The target is a DUF982 domain-containing protein from Mesorhizobium: MTGLSRFERPVVVRVGRHSSERIVFEVNDAAAILLRDLDRQTVKRKLAMDACLQVLRGEAHPPVARRAFVAAALEAKILRSD

The starting binder is a nanobody: EVQLLESGGGLVQPGGSLRLSCAASGFIFSHALMSWVRQAPGKGPEWVSAIIVIIGVTDYADSVKGRFTISRDNSKNTLYLQMNSLRAEDTAVYYCAKIEFDGEGFFQYRGQGTLVTVSS

Structure prediction before any mutation:
Amino acid sequence: MTGLSRFERPVVVRVGRHSSERIVFEVNDAAAILLRDLDRQTVKRKLAMDACLQVLRGEAHPPVARRAFVAAALEAKILRSD
Amino acid sequence: EVQLLESGGGLVQPGGSLRLSCAASGFIFSHALMSWVRQAPGKGPEWVSAIIVIIGVTDYADSVKGRFTISRDNSKNTLYLQMNSLRAEDTAVYYCAKIEFDGEGFFQYRGQGTLVTVSS
């Protein structure tokens, strides 16, 4: 169970009204950003949240969620580094 | 089967408060993404709030931030919406919803709703 939510490599995004950099190390942080900080109309946001929830439920491994989160961050134009 | 039963609606004056409840059954509540959606008379549905139940992370529509609080009690399979500083524009039928992320239809599973009327 230990480390089940951590990404193999962090994802860096810019979010919030100040365009602050956030370094995303794990699925929990990605899920929070997907819920709070992305436009609700993005299709990849929906897919990324589903992948994050699968990992949190123990039904998938973090790389699946990481890949989906990167795709959503690209679509929302917030990705700095993956 | 997924069942969601909303309660706690009623008539309230502007500035007042109400607490809505949603009894959930037919799924593993702690695994869900849950939301409140409202529909004012003659209008389309409006998302109000959501919670990632397993980790307790929440979000709100701008129109309700600072006034509404979503919460849950996993031991009772119950979702809550605390509504404070109510305004006339909050008048709507409020639905508890279980969100399935399938690219469409965030509100595939919802209850029959509970009416909130804010009127002076």
């Amino acid at each position: 169970m230990t480390g089940l939510s951590r990404f193999e490599r962090p994802v860096v995004v810019r979010v919030g009204r100040h365009s602050s950099e956030r370094i995303v190390f794990e699925v929990n942080d990605a899920a929070a950003i997907l819920l709070r900080d992305l436009d609700r109309q993005t299709v990849k946001r929906k897919l990324a949240m589903d992948a994050c929830l699968q990992v949190l439920r123990g039904e998938a491994h973090p790389p699946v969620a990481r890949r989906a989160f990167v795709a959503a961050a690209l679509e929302a134009k917030i990705l700095r580094s993956d | 089967e997924v069942q969601l039963l909303e309660s706690g609606g009623g008539l309230v004056q502007p500035g007042g408060s109400l607490r809505l409840s949603c009894a959930a059954s037919g799924f593993i509540f702690s695994h869900a993404l849950m939301s409140w959606v409202r529909q004012a008379p003659g209008k389309g549905p409006e998302w109000v709030s959501a919670i990632i139940v397993i980790i307790g992370v929440t979000d709100y529509a701008d129109s309700v931030k600072g006034r509404f609080t979503i919460s849950r009690d996993n031991s009772k399979n119950t979702l809550y919406l605390q509504m404070n500083s109510l305004r006339a524009e909050d008048t709507a039928v409020y639905y508890c919803a279980k969100i399935e992320f399938d690219g469409e239809g965030f509100f595939q599973y919802r209850g029959q709703g509970t009416l909130v009327t804010v009127s002076s």

The site is helical, with hydrophobic target residues Ala31, Ala32, Leu35, Met49, Leu53 and Leu56 alongside polar Asn28 and charged Arg36, Lys46, Asp50 and Arg57. The nanobody meets it mainly through CDR2, with help from CDR1 and CDR3. Numbering runs sequentially along each chain and follows no antibody scheme. All structures and outcomes here are computed predictions, and none has been measured. Each variant is built on the current lead, initially the starting binder.

Q: How does the binder fare with Ala50→Ile/Phe101→Met?

A: It is inferior by the score. In CDR2, Ala50 only grazes target Leu35, while Phe101 in CDR3 rests against target Lys46, Met49 and Asp50. The variant has no reliably predicted pose, so crowding by isoleucine and loss of the flat ring both remain possible causes.

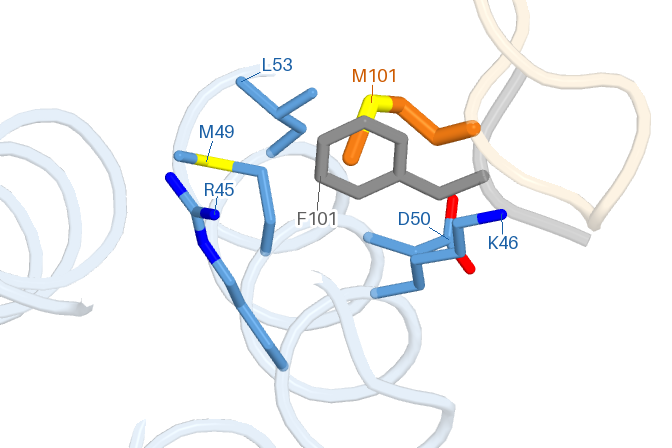
Phe101→Met is shown near target Lys46, Met49 and Asp50, with the old side chain gray, the new one orange and target residues blue. These views use one predicted model apiece and draw its polar contacts as dashes; the description keeps to bonds found in a majority of the models.

Q: What about Thr58→Phe/Phe101→Tyr?

A: The score rates it far inferior. The backbone of CDR2's Thr58 hydrogen-bonds to target Arg36, and the variant cannot be placed with confidence. A bulky ring might disturb that backbone, though the hydroxyl added at 101 could also matter.

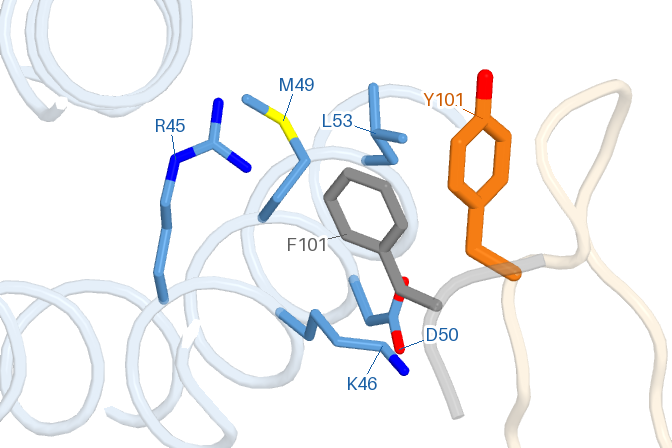
Phe101→Tyr appears beside target Lys46, Met49 and Asp50.

Q: What happens with larger CDR3 rings, Phe101→Trp/Phe106→Trp?

A: This variant is inferior to the current lead. Both phenylalanines lie against target Lys46, whose long hydrocarbon stem suits an aromatic face. Tryptophans may be too large here, but their contacts are uncertain.

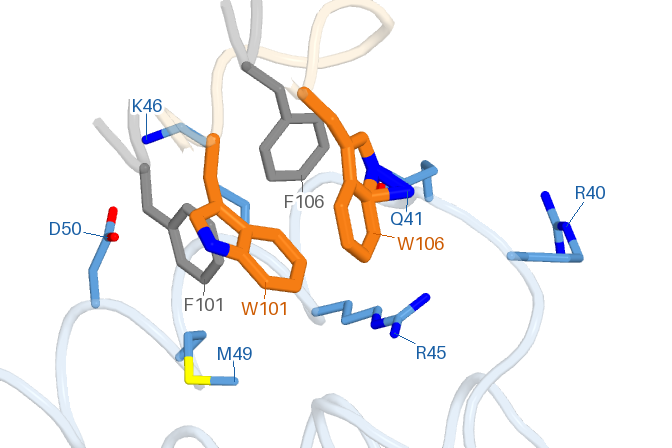
Phe101→Trp/Phe106→Trp is drawn with target Lys46, Met49 and Asp50.

Q: How does Ile55→Ser/Phe106→Trp compare?

A: It is inferior by a wide margin. Ile55 in CDR2 covers target Asn28 and Leu56, and Phe106 touches target Lys46. No dependable pose emerges. Small, polar serine plausibly gives up hydrophobic contact, although the tryptophan may share the blame.

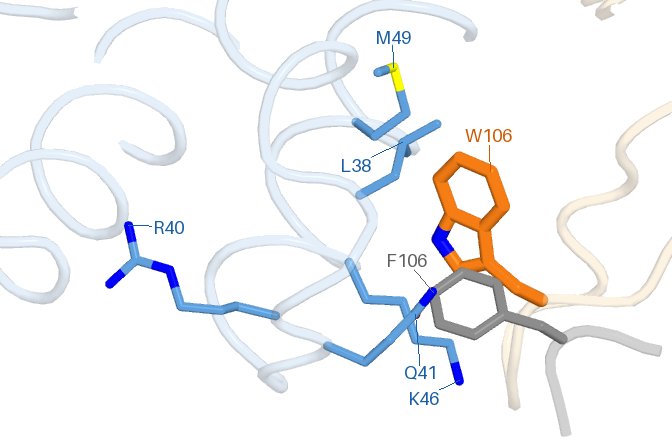
Phe106→Trp is seen with target Arg40, Lys46 and Met49.

Q: Where does Phe101→Tyr/Phe106→Met rank?

A: It is about level by the score, and the current lead stays. Tyr101 keeps target Lys46 and Asp50 and trades Met49 for Leu53, while Met106 loses the Lys46 contact and finds no steady partner. This suggests that tyrosine is tolerable at 101 and the ring at 106 dispensable, unless their effects cancel.

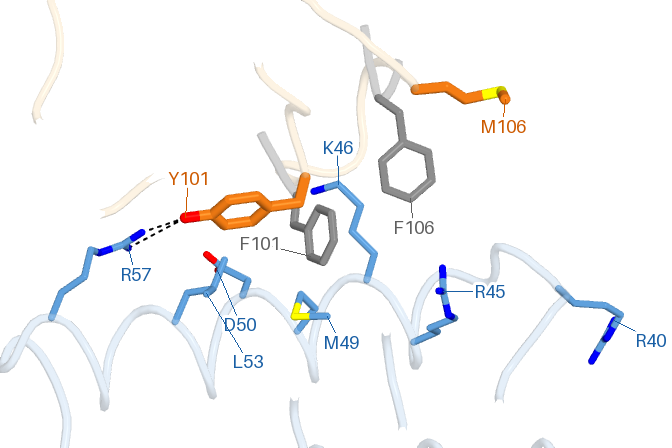
Phe101→Tyr/Phe106→Met is shown among target Lys46, Met49, Asp50 and Leu53.

Q: And the same tyrosine in Asp59→Tyr/Phe101→Tyr?

A: This pairing is far inferior. Asp59 in CDR2 sits against target Leu35 and Arg36, and the variant's placement is unresolved. Since Tyr101 is tolerated alongside Met106, suspicion falls on the bulk at 59.

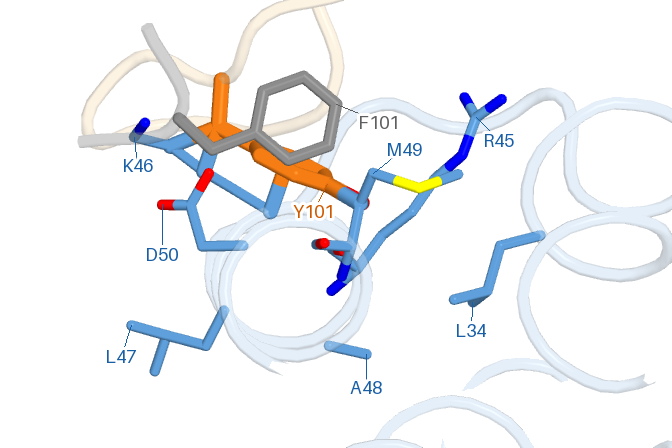
Phe101→Tyr is pictured near target Lys46, Met49 and Asp50.

Q: What comes of Val57→Leu/Glu104→Trp?

A: The result is inferior by the score. CDR2's Val57 meets target Ala32, whereas CDR3's Glu104 has no stable contact. Leucine may overfill a close fit, or tryptophan may alter its loop, but there is no trustworthy pose to settle it.

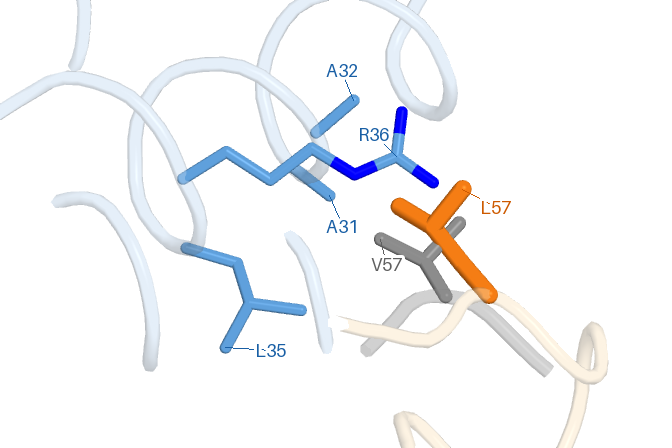
Val57→Leu appears with target Ala32, Leu35 and Arg36.

Q: How about Ile52→Leu/Gly103→Asp?

A: By the score, it is far inferior. Ile52 in CDR2 nestles against target Ala31, Leu35 and Met49, and Gly103 in CDR3 brushes target Lys46. The new contacts cannot be assigned. Leucine branches at a different carbon and aspartate restricts the backbone more than glycine, so either could spoil the fit.

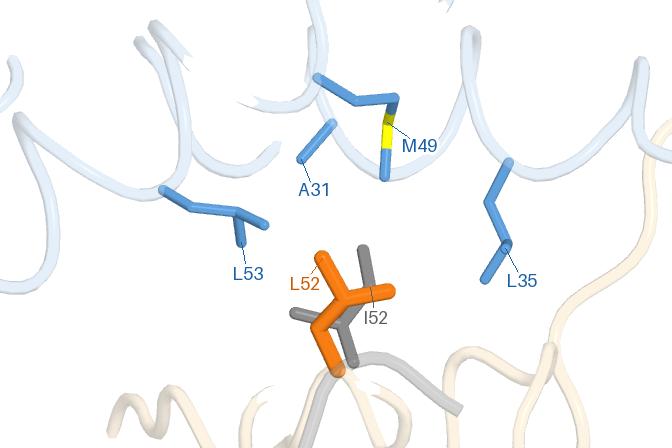
Ile52→Leu is drawn beside target Ala31, Leu35 and Met49.

Q: What does Val57→Pro/Phe101→Ala do?

A: It yields a far inferior design, with no convincing pose. Alanine is probably too short to span target Lys46, Met49 and Asp50 as the ring does, and proline may distort CDR2 where valine meets target Ala32.

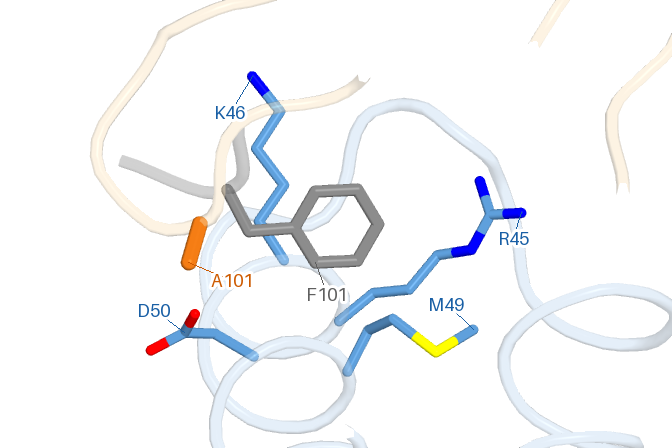
Phe101→Ala is laid onto the earlier design's pose, near target Lys46, Met49 and Asp50.

Q: What if size is preserved, as in Ile52→Leu/Val57→Thr?

A: The variant is far inferior. The original pair covers target Ala31, Ala32, Leu35 and Met49, and the new pair cannot be located reliably. Leucine changes shape and threonine swaps a methyl for a hydroxyl, so this nonpolar patch seems to require more than matching volume.

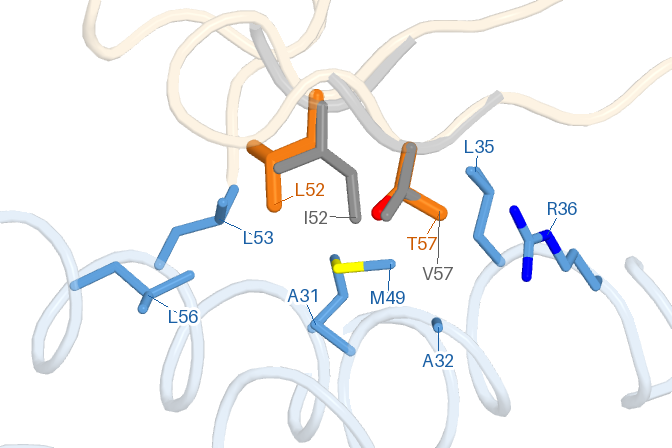
Ile52→Leu/Val57→Thr is overlaid on the earlier design's pose, with target Ala31, Ala32, Leu35 and Met49.

Q: How does Glu104→Ala/Gln108→Glu turn out?

A: It is far superior by the score and becomes the current lead, carrying both replacements forward. Neither CDR3 position holds a steady target contact before or after, though binder Phe101 now also reaches target Leu53. Moving the negative charge may let the loop settle differently, but the contacts do not establish a cause or show which replacement matters.

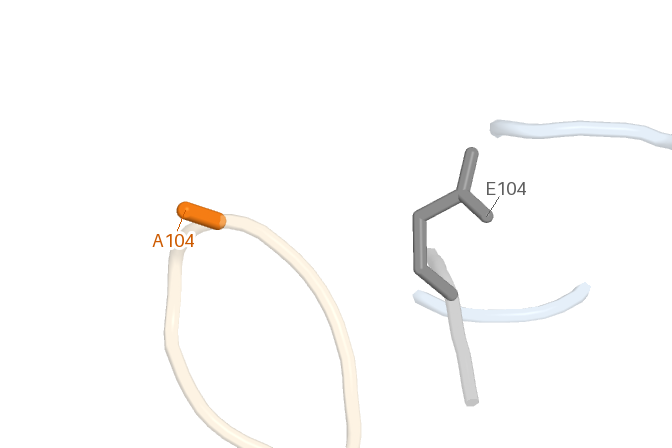
Glu104→Ala is shown with the old binder laid onto the new pose and no target residue close enough to draw.

Q: What follows from Ile28→Thr/His31→Asp in CDR1?

A: This variant is far inferior to the new lead. Binder Ile28 has no lasting contact, but His31 leans on target Arg57 and shares a backbone hydrogen bond with it. Although aspartate looks like a natural partner for arginine, no firm pose results, perhaps because the histidine ring's packing is lost.

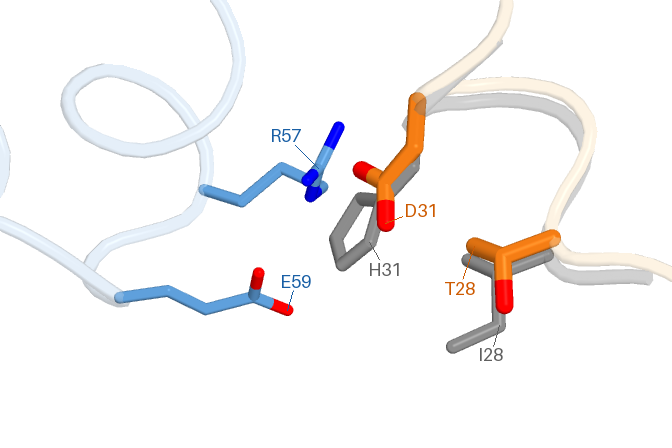
Ile28→Thr/His31→Asp appears near target Arg57 and Glu59.

Q: Where does Thr58→Arg/Gly103→Ala stand?

A: The score marks it as far inferior. Thr58 makes its backbone bond to target Arg36, and Gly103 now skims target Leu47. The variant's geometry is uncertain. Both larger residues tried at 58 accompany large setbacks, hinting at limited room, though neither is tested alone.

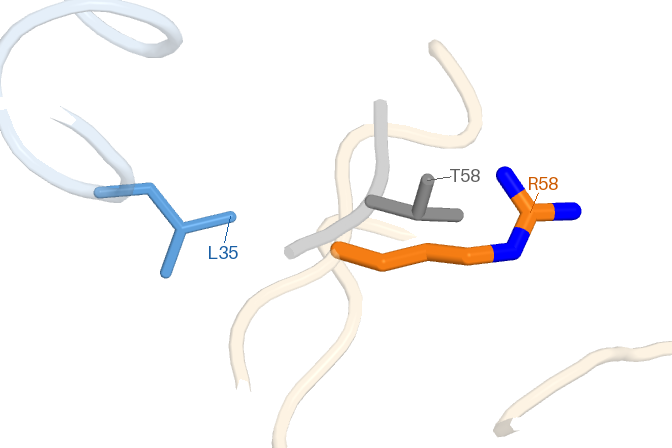
Thr58→Arg is shown with target Leu35.

Q: What is the effect of Ile52→Leu/Phe106→Leu?

A: The design is far inferior. Ile52's contacts with target Ala31, Leu35 and Met49, and Phe106's with Lys46, give way to an uncertain pose. Leu52 has now fared badly with three different partners, which suggests that isoleucine's shape matters.

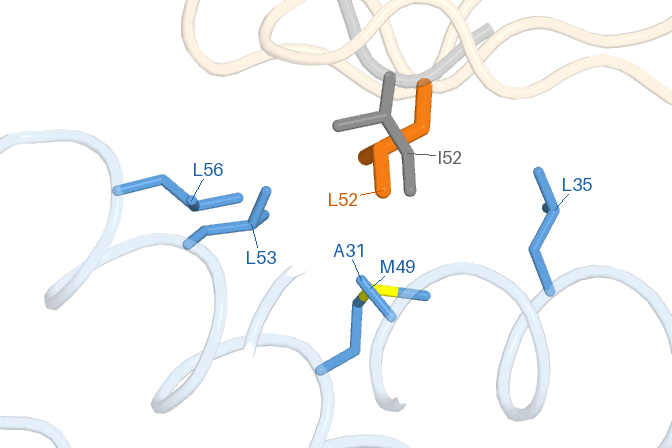
Ile52→Leu is pictured among target Ala31, Leu35 and Met49.

Q: How does the binder respond to Asp59→Gly/Asp102→Ser?

A: It is superior by the score, and both replacements join the current lead. In the preceding lead, Asp59 touches target Leu35 and Arg36 and forms a salt bridge with Arg40, whereas Gly59 only grazes the first two. Position 102 in CDR3 has no steady contact either way, while binder Ile54 gains target Arg57. Glycine may let CDR2 reseat itself, or shedding negative charge may help, but the two replacements cannot be separated.

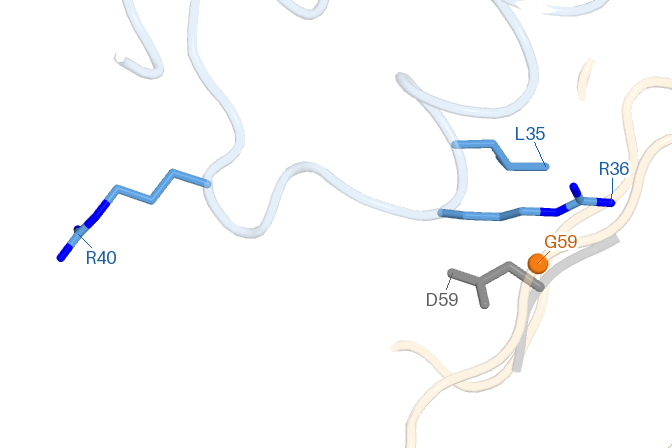
Asp59→Gly is drawn with target Leu35, Arg36 and Arg40.

Q: What about Ala50→Tyr/Phe101→Glu?

A: It proves far inferior. Ala50 lightly touches target Leu35, and Phe101 spans target Lys46, Met49, Asp50 and Leu53. With no secure pose, one can only infer that tyrosine crowds CDR2, or that glutamate sacrifices hydrophobic contact and repels target Asp50.

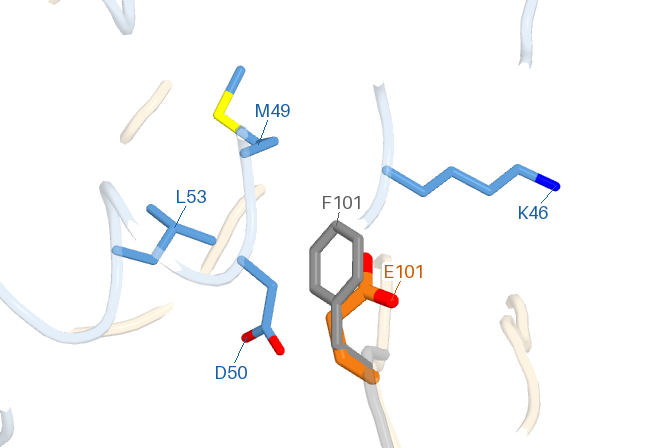
Phe101→Glu is laid onto the earlier design's pose, beside target Lys46, Met49, Asp50 and Leu53.

The best design overall carries Asp59→Gly/Asp102→Ser/Glu104→Ala/Gln108→Glu. It is far superior to the start by the score, and its interface is predicted with moderate confidence.

Its sequence is: EVQLLESGGGLVQPGGSLRLSCAASGFIFSHALMSWVRQAPGKGPEWVSAIIVIIGVTGYADSVKGRFTISRDNSKNTLYLQMNSLRAEDTAVYYCAKIEFSGAGFFEYRGQGTLVTVSS

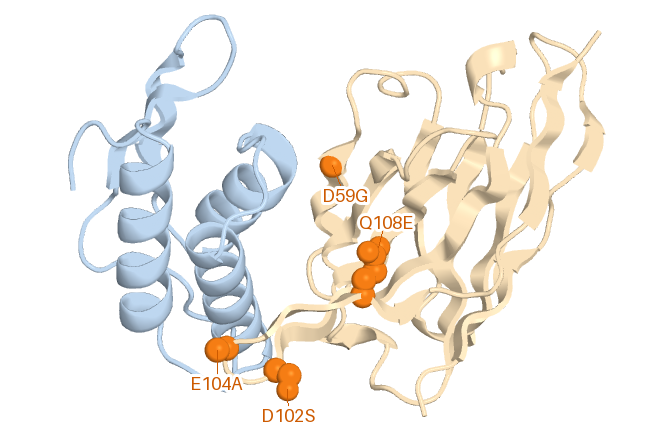
The whole final complex shows the target in pale blue and the binder in pale orange, with side chains that differ from the start as orange spheres.

Against this target, the predictions favor branched hydrophobic side chains in CDR2: Ile52 on target Ala31, Leu35 and Met49, Ile54 on Leu56 and Arg57, Ile55 on Asn28 and Leu56, and Val57 on Ala32. They also favor keeping binder His31 and Thr58, with their backbone hydrogen bonds to target Arg57 and Arg36. In CDR3, they prefer a six-membered aromatic ring at 101 against the target stretch from Lys46 to Leu53, while Phe106 appears less essential.

The predicted gains come with small, neutral residues at binder positions 59, 102 and 104 and glutamate at 108, which leave that core intact. The predictions disfavor variants that add bulk at 50, 58 or 59, reshape the CDR2 hydrophobic residues or make them polar, replace Gly103, or remove or enlarge the ring at 101. Because every variant pairs two replacements, each preference for a single position remains an inference.